The binder covers a surface of the target, a glyoxalase family protein, built mostly from two helical stretches. One contributes T21. The other runs from K79 through D82, R83, A86, L87 and S90 to M91, so it is charged at one end and largely hydrophobic at the other. Y110, on a strand, borders the charged end. Every structure and every binding outcome here is computed by a model, not measured, and whether any of these designs really binds is unknown.

Target sequence: MFSHVCIGVVDFDRAFAFYSTQAEALGLSLRFVDRASPWAGWQPAEGGRPLFVITAPYDGKPATPGNGQMTAFLAADRKTVDRCHALALSMGATCEGPPGLRPEYHANYYGAYFRDADGNKICVCVHDPLP

The starting design is a 90-residue minibinder that meets this surface with strands 2, 3 and 4. M25, P27 and L28 on strand 2 face T21, L87 and M91. On strand 3, V37 and M39 lie over S90 and R83, and E41 forms salt bridges with K79 and R83. On strand 4, R45 pairs with D82 and hydrogen-bonds to Y110, V46 sits by D82 and R83, and Y49 and A51 reach A86 and S90. This design is the first template, against which the first mutant is judged.

Starting design: GYSIEDLIKGPIEIDLENGKKLLLMVPLFEEDNVRGVAMLETPDRVLGYIAFEMDKKTGKIKVLINGKIKKELKNLDELIEYAKEEFKNQ

Predicted starting complex, target first:
């Protein structure tokens, strides 16, 4: 479906540390990093696509978040959702919704929401039932 | 006791009662400080967490809530005891 998803970041080193932590918790692997550009991308554990990319904007202006936009990561289980949210907040992210069921979507939807330091809204969720 | 060198090698896991664990890890190393988290875990969930900063030279710890210092501690061993008390009713 997607080749890649890209978000803009202002402080690349801060964003790289933040998303490296999230990627480790999610089981994603670093595919590339170029600090001169700067940009970096992560892939699924098994390789391939989609990629999640953080980048300085092409036009050279400071990144801004898109109103109403959100990138949602699929977690392996609910503990991973919990860990991602706790790690994000410990690194200065803003909570936009604690880990929990959201039955208005469907019975087993379990998700957490936060904004990174640049205001990008992130979701981490899983659709499977409780173990 | 535990030190920053133990955290550099990887997360510290401490078994607690009733199948719970305390997991200490450092997602961010800064120039003068380390920012870390102590998480209370079951096999299925994270029940709570404590954010902290540790001075790289002295090992002194600041426990943070909403970015504000709630408590100052001498070292990681004191952080572990503080976390056990804070999570006692979880």
């Amino acid at each position: 479906m997607f080749s890649h998803v890209c978000i803009g970041v202002v402080d690349f080193d801060r964003a790289f540390a933040f998303y490296s932590t999230q990627a480790e918790a999610l089981g994603l692997s670093l595919r590339f990093v170029d600090r001169a550009s700067p940009w970096a991308g992560w892939q699924p554990a098994e390789g391939g696509r989609p990629l999640f990319v953080i980048t300085a904007p092409y036009d050279g202006k400071p990144a801004t978040p898109g109103n109403g936009q959100m990138t949602a990561f699929l977690a392996a289980d609910r503990k991973t959702v919990d860990r991602c949210h706790a790690l994000a907040l410990s690194m200065g992210a803003t909570c936009e919704g604690p880990p929990g069921l959201r039955p208005e979507y469907h019975a087993n939807y379990y998700g957490a929401y936060f904004r990174d330091a640049d205001g990008n809204k992130i979701c981490v969720c899983v659709h499977d039932p409780l173990p | 006791g535990y030190s920053i060198e133990d955290l550099i090698k990887g997360p510290i896991e401490i078994d607690l009662e009733n199948g719970k664990k305390l997991l200490l890890m450092v997602p961010l190393f800064e120039e003068d400080n380390v920012r870390g988290v102590a998480m209370l875990e079951t096999p299925d969930r994270v029940l709570g967490y404590i954010a902290f900063e540790m001075d790289k030279k002295t090992g002194k710890i600041k426990v943070l809530i909403n970015g504000k210092i709630k408590k100052e501690l001498k070292n990681l061993d004191e952080l572990i005891e503080y976390a056990k008390e804070e999570f006692k009713n979880q």

## P27→A with L64→I

One edit falls on strand 2 at the interface, the other on strand 5 away from it. With P27→A and L64→I in place, the binder is predicted to outbind the template. P27 rests against the target's T21 and M91 and hydrogen-bonds to T21 through its backbone. A27 keeps that hydrogen bond but loses the side-chain contacts, while M39 gains L87. Residue 64 has no steady target contact in either form. The smaller alanine may let neighbouring side chains settle better, but the edits are not separated. Both carry forward into the new template.

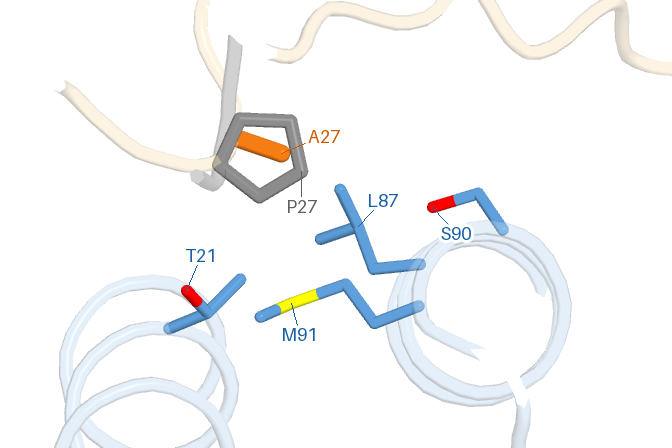
Close-up of P27→A, with the old side chain in gray, the new one in orange and target residues T21, L87, S90 and M91 in blue. Here and below, any dashes link polar atoms that lie close in one sampled model; the description keeps to bonds found in a majority of the models.

## Y49→A

This edit trims a strand 4 tyrosine to a methyl group. The predicted binding call for Y49→A against the target is no change. Y49 lies against A86 and S90 of the target; A49 only grazes A86. M25 regains L87, while L28 loses A17 and M39 loses L87. The tyrosine's contacts therefore seem to contribute little to predicted binding in this template, which stays as it was.

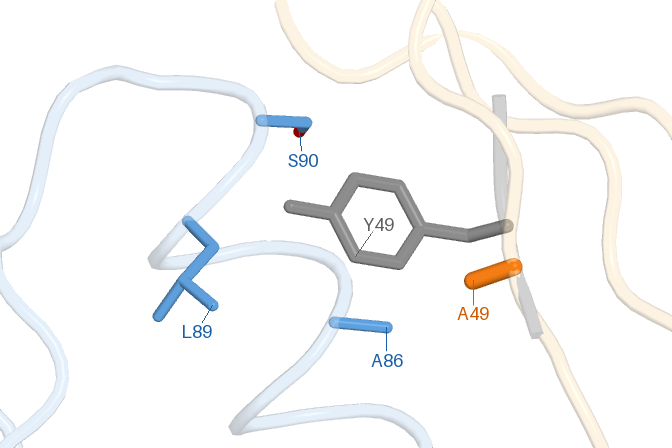
Close-up of Y49→A beside target residues A86, L89 and S90.

## M39→Y with P43→Q

M39 sits mid-interface on strand 3, and P43 in the loop that follows. In silico, the affinity of the M39→Y, P43→Q mutant declines relative to the template. M39 touches the target's R83 and L87; Y39 keeps only R83. Q43 preserves the backbone hydrogen bond to K79 that P43 makes. Elsewhere, A27 loses its hydrogen bond to T21, L28 exchanges M91 for T21, and A51 leaves S90. Tyrosine's polar hydroxyl may suit L87 less well than methionine does, though the paired edits leave this open. The template is unchanged.

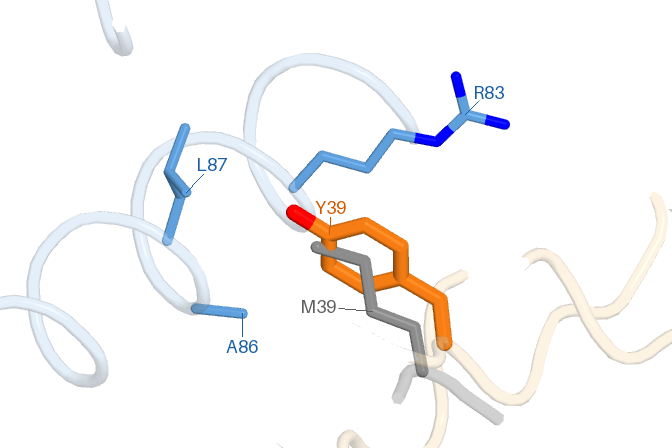
Close-up of M39→Y beside target residues R83, A86 and L87.

## L23→I, L28→F and E41→Q

Two edits alter hydrophobic residues on strand 2, and the third removes a charge on strand 3. When introduced together into this binder, L23→I, L28→F and E41→Q are predicted to impair binding severely. In the template L23 grazes R83, L28 covers A17 and M91, and E41 bridges K79 and R83. The model cannot place the mutant with confidence, so its new contacts cannot be read. Neutral glutamine cannot form E41's salt bridges, which may account for part of the loss, but no single edit can be blamed. The template stands.

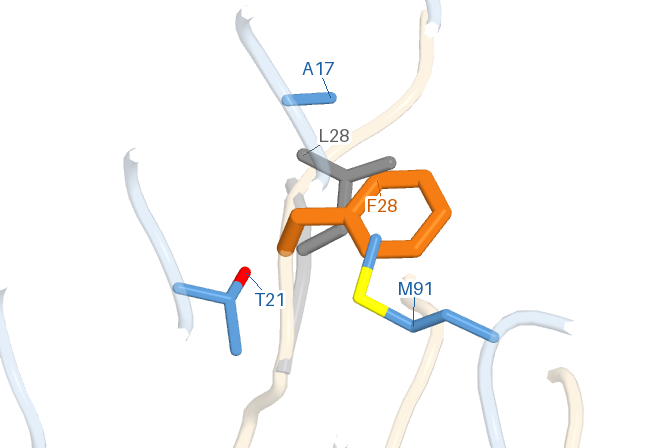
Close-up of L28→F, laid onto the earlier design's pose, with target residues A17, T21 and M91.

## P43→Y with V46→Y

Both edits bring in tyrosine, one in the loop and one on strand 4. The mutant carrying P43→Y and V46→Y is modelled to bind the target far less tightly than the template. P43 offers K79 a backbone hydrogen bond; V46 offers one to D82 and also lies against D82 and R83. No reliable pose emerges for the mutant, so the fate of these contacts is unknown. Tyrosine is much bulkier than valine and may crowd the charged end of the site, although the edits are not tested apart. Neither is kept.

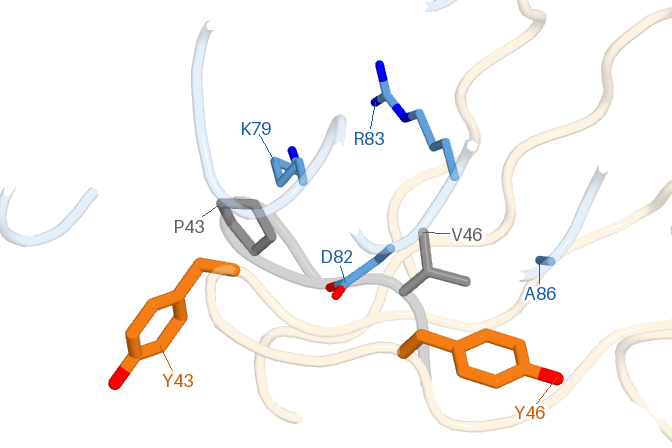
Close-up of P43→Y and V46→Y beside target residues K79, D82, R83 and A86.

## L28→Y

This edit replaces a strand 2 leucine with a larger aromatic residue. With L28→Y in place, the binder is predicted to outbind the template. L28 contacts the target's A17 and M91; Y28 keeps A17 and exchanges M91 for S20. M39 also gains A86, and E41 gains contact with K79 alongside its salt bridge. A broad aromatic ring with a polar hydroxyl plausibly suits a patch that pairs alanine with serine. Y28 enters the template.

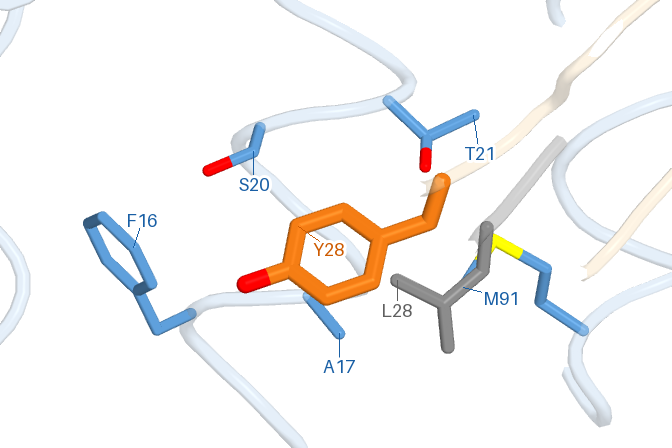
Close-up of L28→Y beside target residues F16, A17, S20, T21 and M91.

## Y28→W

The same position now exchanges one aromatic residue for a larger one. The predicted binding call for Y28→W is no change. W28 keeps both of Y28's partners, A17 and S20, and adds the target's F16. The extra contact brings no visible benefit, and the result suggests that either aromatic residue serves here. Y28 remains in the template.

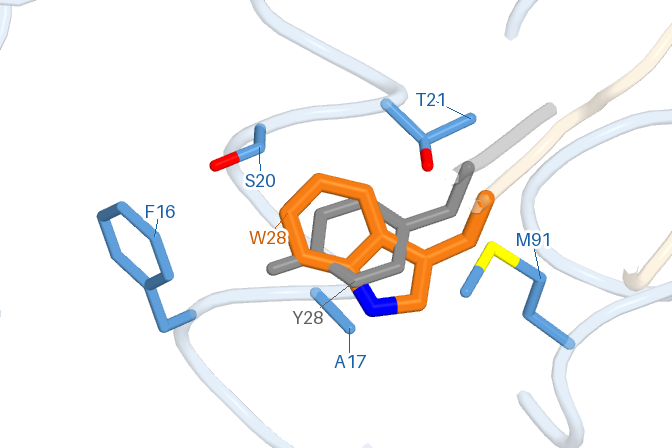
Close-up of Y28→W beside target residues F16, A17, S20, T21 and M91.

## Y28→L, V37→T and V46→L

These edits touch strands 2, 3 and 4 at once. In silico, the affinity of the Y28→L, V37→T, V46→L mutant declines sharply relative to the template. L28 leaves A17 and S20 for M91. V37 rests against L87, whereas T37 hydrogen-bonds to S90. L46 keeps the backbone hydrogen bond to D82 but loses R83. M39 also loses A86 and L87, and R45 loses its packing against D82. Polar threonine is probably a poorer partner for L87 than valine, but the three edits cannot be ranked. The template is retained.

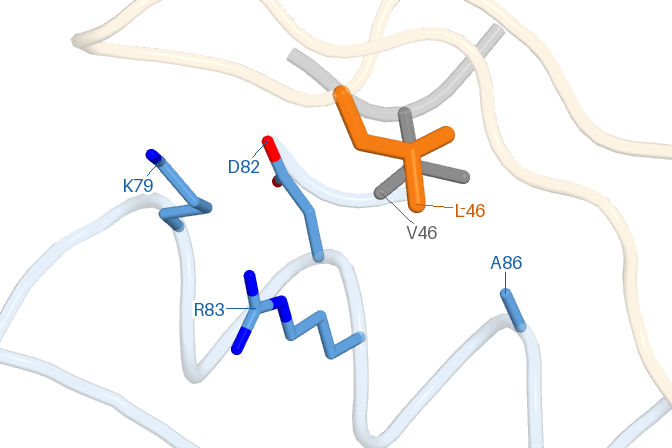
Close-up of V46→L beside target residues K79, D82, R83 and A86.

## R45→L

A single edit removes the positive charge on strand 4. When introduced into this binder, R45→L is predicted to impair binding severely. R45 forms a salt bridge with the target's D82 and a hydrogen bond to Y110; L45 merely brushes K79, D82 and Y110. Y28 also loses S20, and M39 loses A86. Uncharged leucine cannot replace either polar interaction, the likeliest reason for the fall. R45 stays.

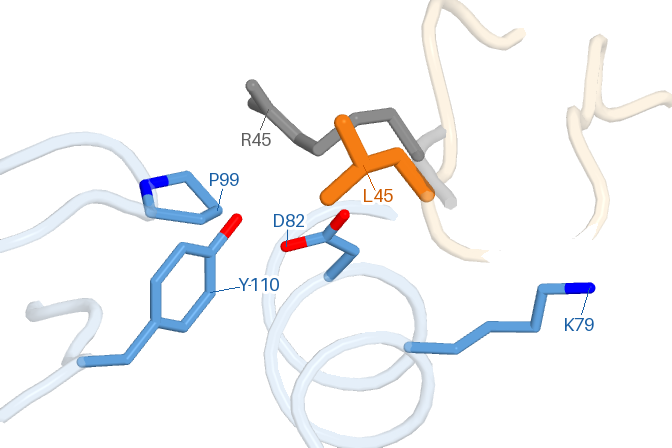
Close-up of R45→L beside target residues K79, D82, P99 and Y110.

## M39→F, R45→K and A51→Y

The edits span strands 3 and 4. The mutant carrying M39→F, R45→K and A51→Y is modelled to bind far less tightly than the template. F39 keeps all of M39's partners: R83, A86 and L87. Y51 stays against S90 and adds a hydrogen bond to the backbone of A86. K45, however, only skims K79 and D82, without the salt bridge or the bond to Y110. Further off, T42 loses its backbone hydrogen bond to K79 and V46 loses R83; Y28 exchanges S20 for M91, and L23 gains R83. The lost R45 interactions are a plausible cause, though the trio is not separated. None of the edits is kept.

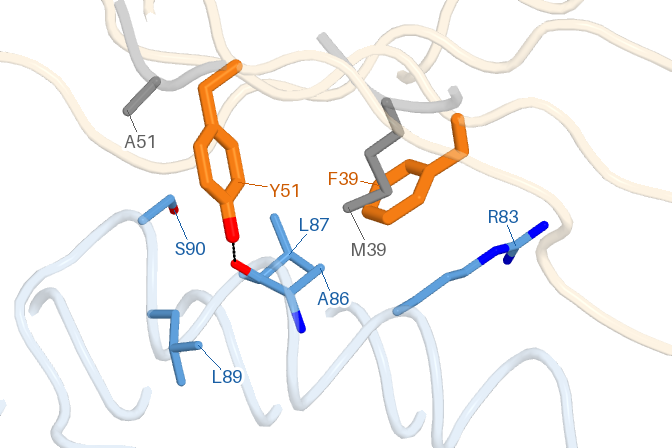
Close-up of M39→F and A51→Y beside target residues R83, A86, L87, L89 and S90.

## I64→L, N66→D and G67→Q

These edits cluster at strand 5 and the loop beyond it. With I64→L, N66→D and G67→Q in place, the binder is predicted to outbind the template. Residues 64 and 66 make no steady target contact before or after. G67 makes none either, but Q67 hydrogen-bonds to the backbone of S90 and lies against M91 and G92. R35 gains a hydrogen bond to the same backbone, while K21 comes near R83, a pairing of like charges. Glutamine's polar side chain offers interactions that glycine lacks, a likely but unisolated contribution. All three edits join the template.

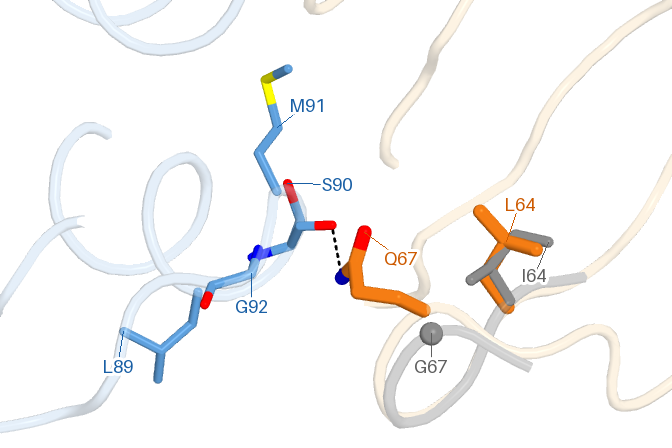
Close-up of I64→L and G67→Q beside target residues L89, S90, M91 and G92.

## Y28→E

Here a negative charge replaces the aromatic ring on strand 2. The predicted binding call for Y28→E is a loss. E28 keeps A17 but exchanges S20 for M91. A27 gains M91 and R45 gains packing against Y110, while E41 loses its packing against K79 and Q67 loses M91. K21 also moves away from R83. A charged side chain is probably ill suited to the hydrophobic A17 and M91. Y28 is retained.

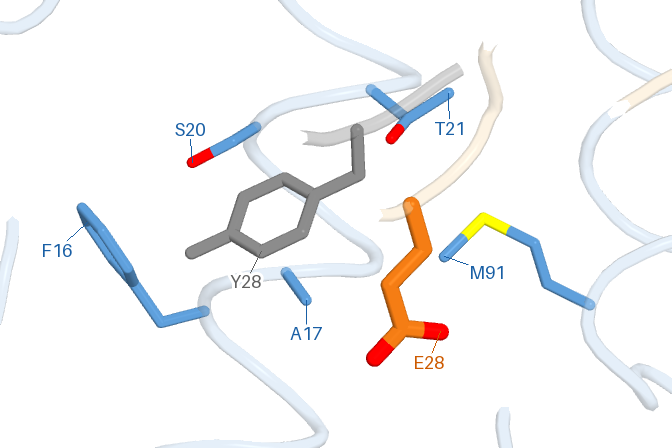
Close-up of Y28→E beside target residues F16, A17, S20, T21 and M91.

## Y28→R, V46→D and Q67→R

All three edits introduce charge. In silico, the affinity of the Y28→R, V46→D, Q67→R mutant declines sharply relative to the template. At stake are Y28's contacts with A17 and S20, V46's with K79, D82 and R83, and Q67's with S90, M91 and G92. The mutant has no trustworthy pose to show which survive. D46 would bring a negative charge near D82, a possible source of repulsion, but the effects cannot be divided. The template holds.

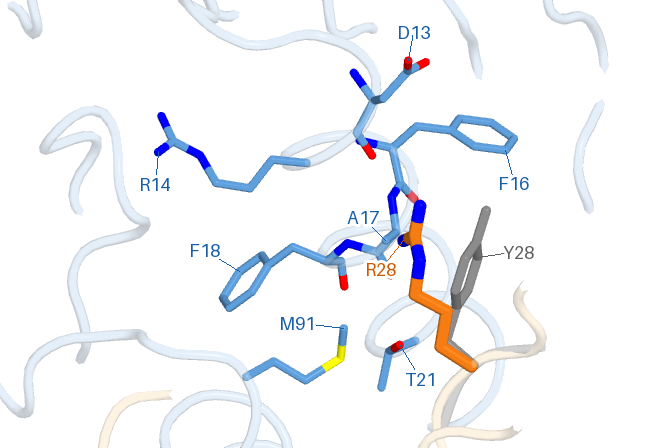
Close-up of Y28→R, laid onto the earlier design's pose, with target residues D13, R14, F16, A17, F18, T21 and M91.

## L23→N with M39→F

One edit makes a strand 2 residue polar; the other makes M39 aromatic. When introduced together, L23→N and M39→F are predicted to impair binding. N23 grazes R83 just as L23 does, and F39 again keeps R83, A86 and L87. Y28 loses S20, Y49 loses L89, and K21 no longer sits near R83. These modest shifts do not clearly explain the decline. Neither edit is adopted.

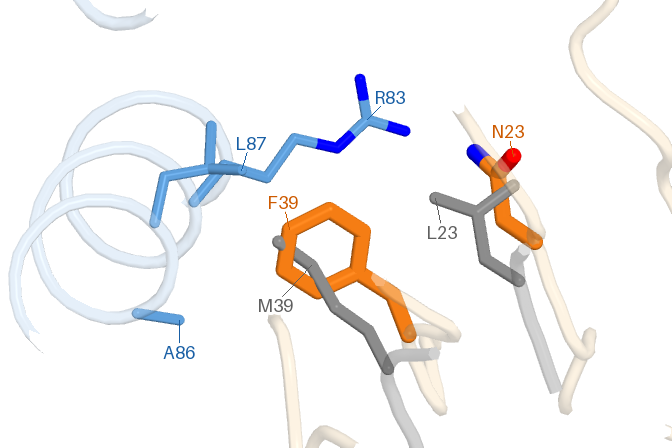
Close-up of L23→N and M39→F beside target residues R83, A86 and L87.

## M39→A, V46→I and Y49→R

These edits alter three neighbouring contact positions on strands 3 and 4. The mutant carrying M39→A, V46→I and Y49→R is modelled to bind far less tightly than the template. M39 covers R83, A86 and L87; V46 contacts K79, D82 and R83; Y49 reaches A86, L89 and S90. The mutant's placement is too uncertain to say what replaces these contacts. Arginine's charge may fit poorly beside A86 and L89, but the edits are confounded. The template is unchanged.

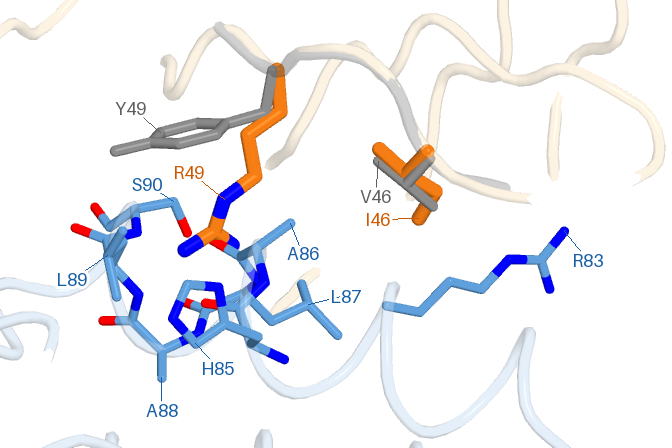
Close-up of V46→I and Y49→R, laid onto the earlier design's pose, with target residues R83, H85, A86, L87, A88, L89 and S90.

## E41→P with R45→K

Both edits strike the charged end of the interface. With E41→P and R45→K in place, the binder is predicted to underperform the template by a wide margin. E41 bridges K79 and R83, while R45 bridges D82 and bonds to Y110. No dependable pose is available for the mutant. Proline has no charge with which to replace glutamate's salt bridges, a probable part of the loss, though lysine's share is unknown. E41 and R45 stay.

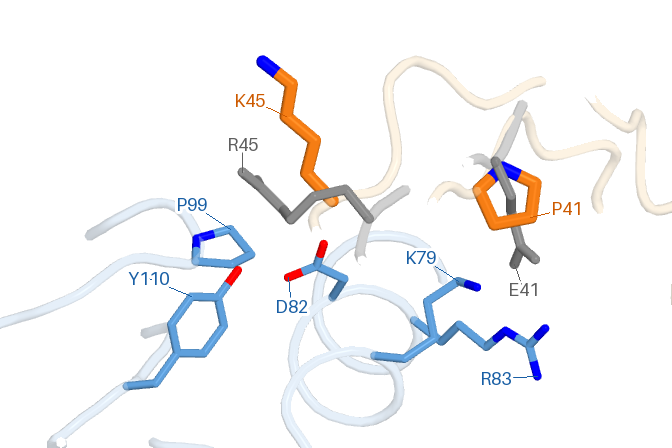
Close-up of E41→P and R45→K, laid onto the earlier design's pose, with target residues K79, D82, R83, P99 and Y110.

## Y28→E with D44→W

Glutamate returns on strand 2, now alongside a loop tryptophan. The predicted binding call for Y28→E with D44→W is a loss. E28 again contacts A17 and M91 rather than A17 and S20. D44 only skirts K79 and D82, whereas W44 forms a backbone-to-backbone hydrogen bond with K79 and reaches P131. A27 gains M91 and R45 gains Y110; E41 loses packing against K79, Y49 loses L89 and Q67 loses M91. Since Y28→E alone also lowers predicted binding, charge at position 28 may again be the problem, and W44's new contacts do not rescue it. Neither edit is kept.

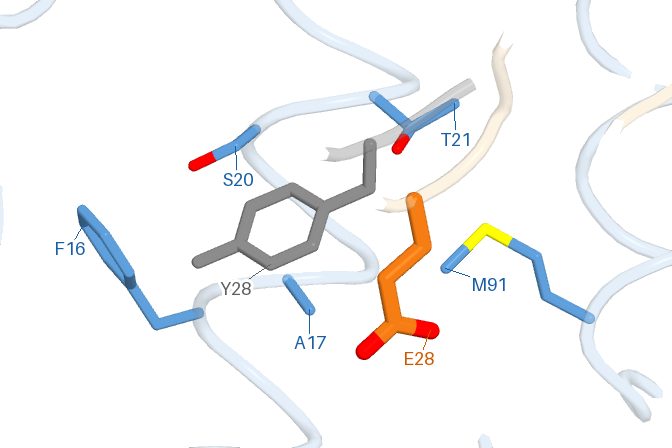
Close-up of Y28→E beside target residues F16, A17, S20, T21 and M91.

## The final design

The overall best is the template formed by I64→L, N66→D and G67→Q. Relative to the starting design it carries P27→A, L28→Y, N66→D and G67→Q, with residue 64 back to its original leucine. It is predicted to bind far better than the start.

Final design: GYSIEDLIKGPIEIDLENGKKLLLMVAYFEEDNVRGVAMLETPDRVLGYIAFEMDKKTGKIKVLIDQKIKKELKNLDELIEYAKEEFKNQ

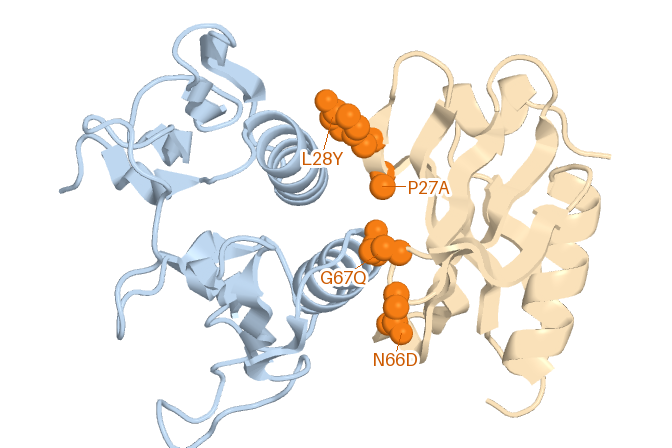
The whole final complex, with the target in pale blue, the binder in pale orange and the side chains that differ from the start as orange spheres.

## What this target wants from a binder

The predictions favor matching the two characters of the surface. At the charged end, they favor arginine at position 45, facing D82 and Y110: leucine alone is costly, and lysine appears only in mutants that fall far behind. Glutamate at 41 suits K79 and R83, and both mutants that lose its charge do badly, though always alongside other edits. Valine at 46 is best left alone, since tyrosine, leucine, aspartate and isoleucine all appear in much weaker combinations, none tested singly.

Toward the hydrophobic end, position 28 favors an aromatic residue beside A17 and S20. Tyrosine improves on leucine, tryptophan equals tyrosine, and glutamate is worse; phenylalanine and arginine are tried only in company. Methionine at 39 is the safest choice over R83, A86 and L87, although its replacements are never isolated. Position 49 tolerates alanine, so its tyrosine is not essential in the template where that is tried. At the edge, glutamine at 67 probably helps by reaching S90, M91 and G92, but it arrives with two other edits. The main things to avoid are losing the charges that pair with K79, D82 and R83, and placing a negative charge at position 28.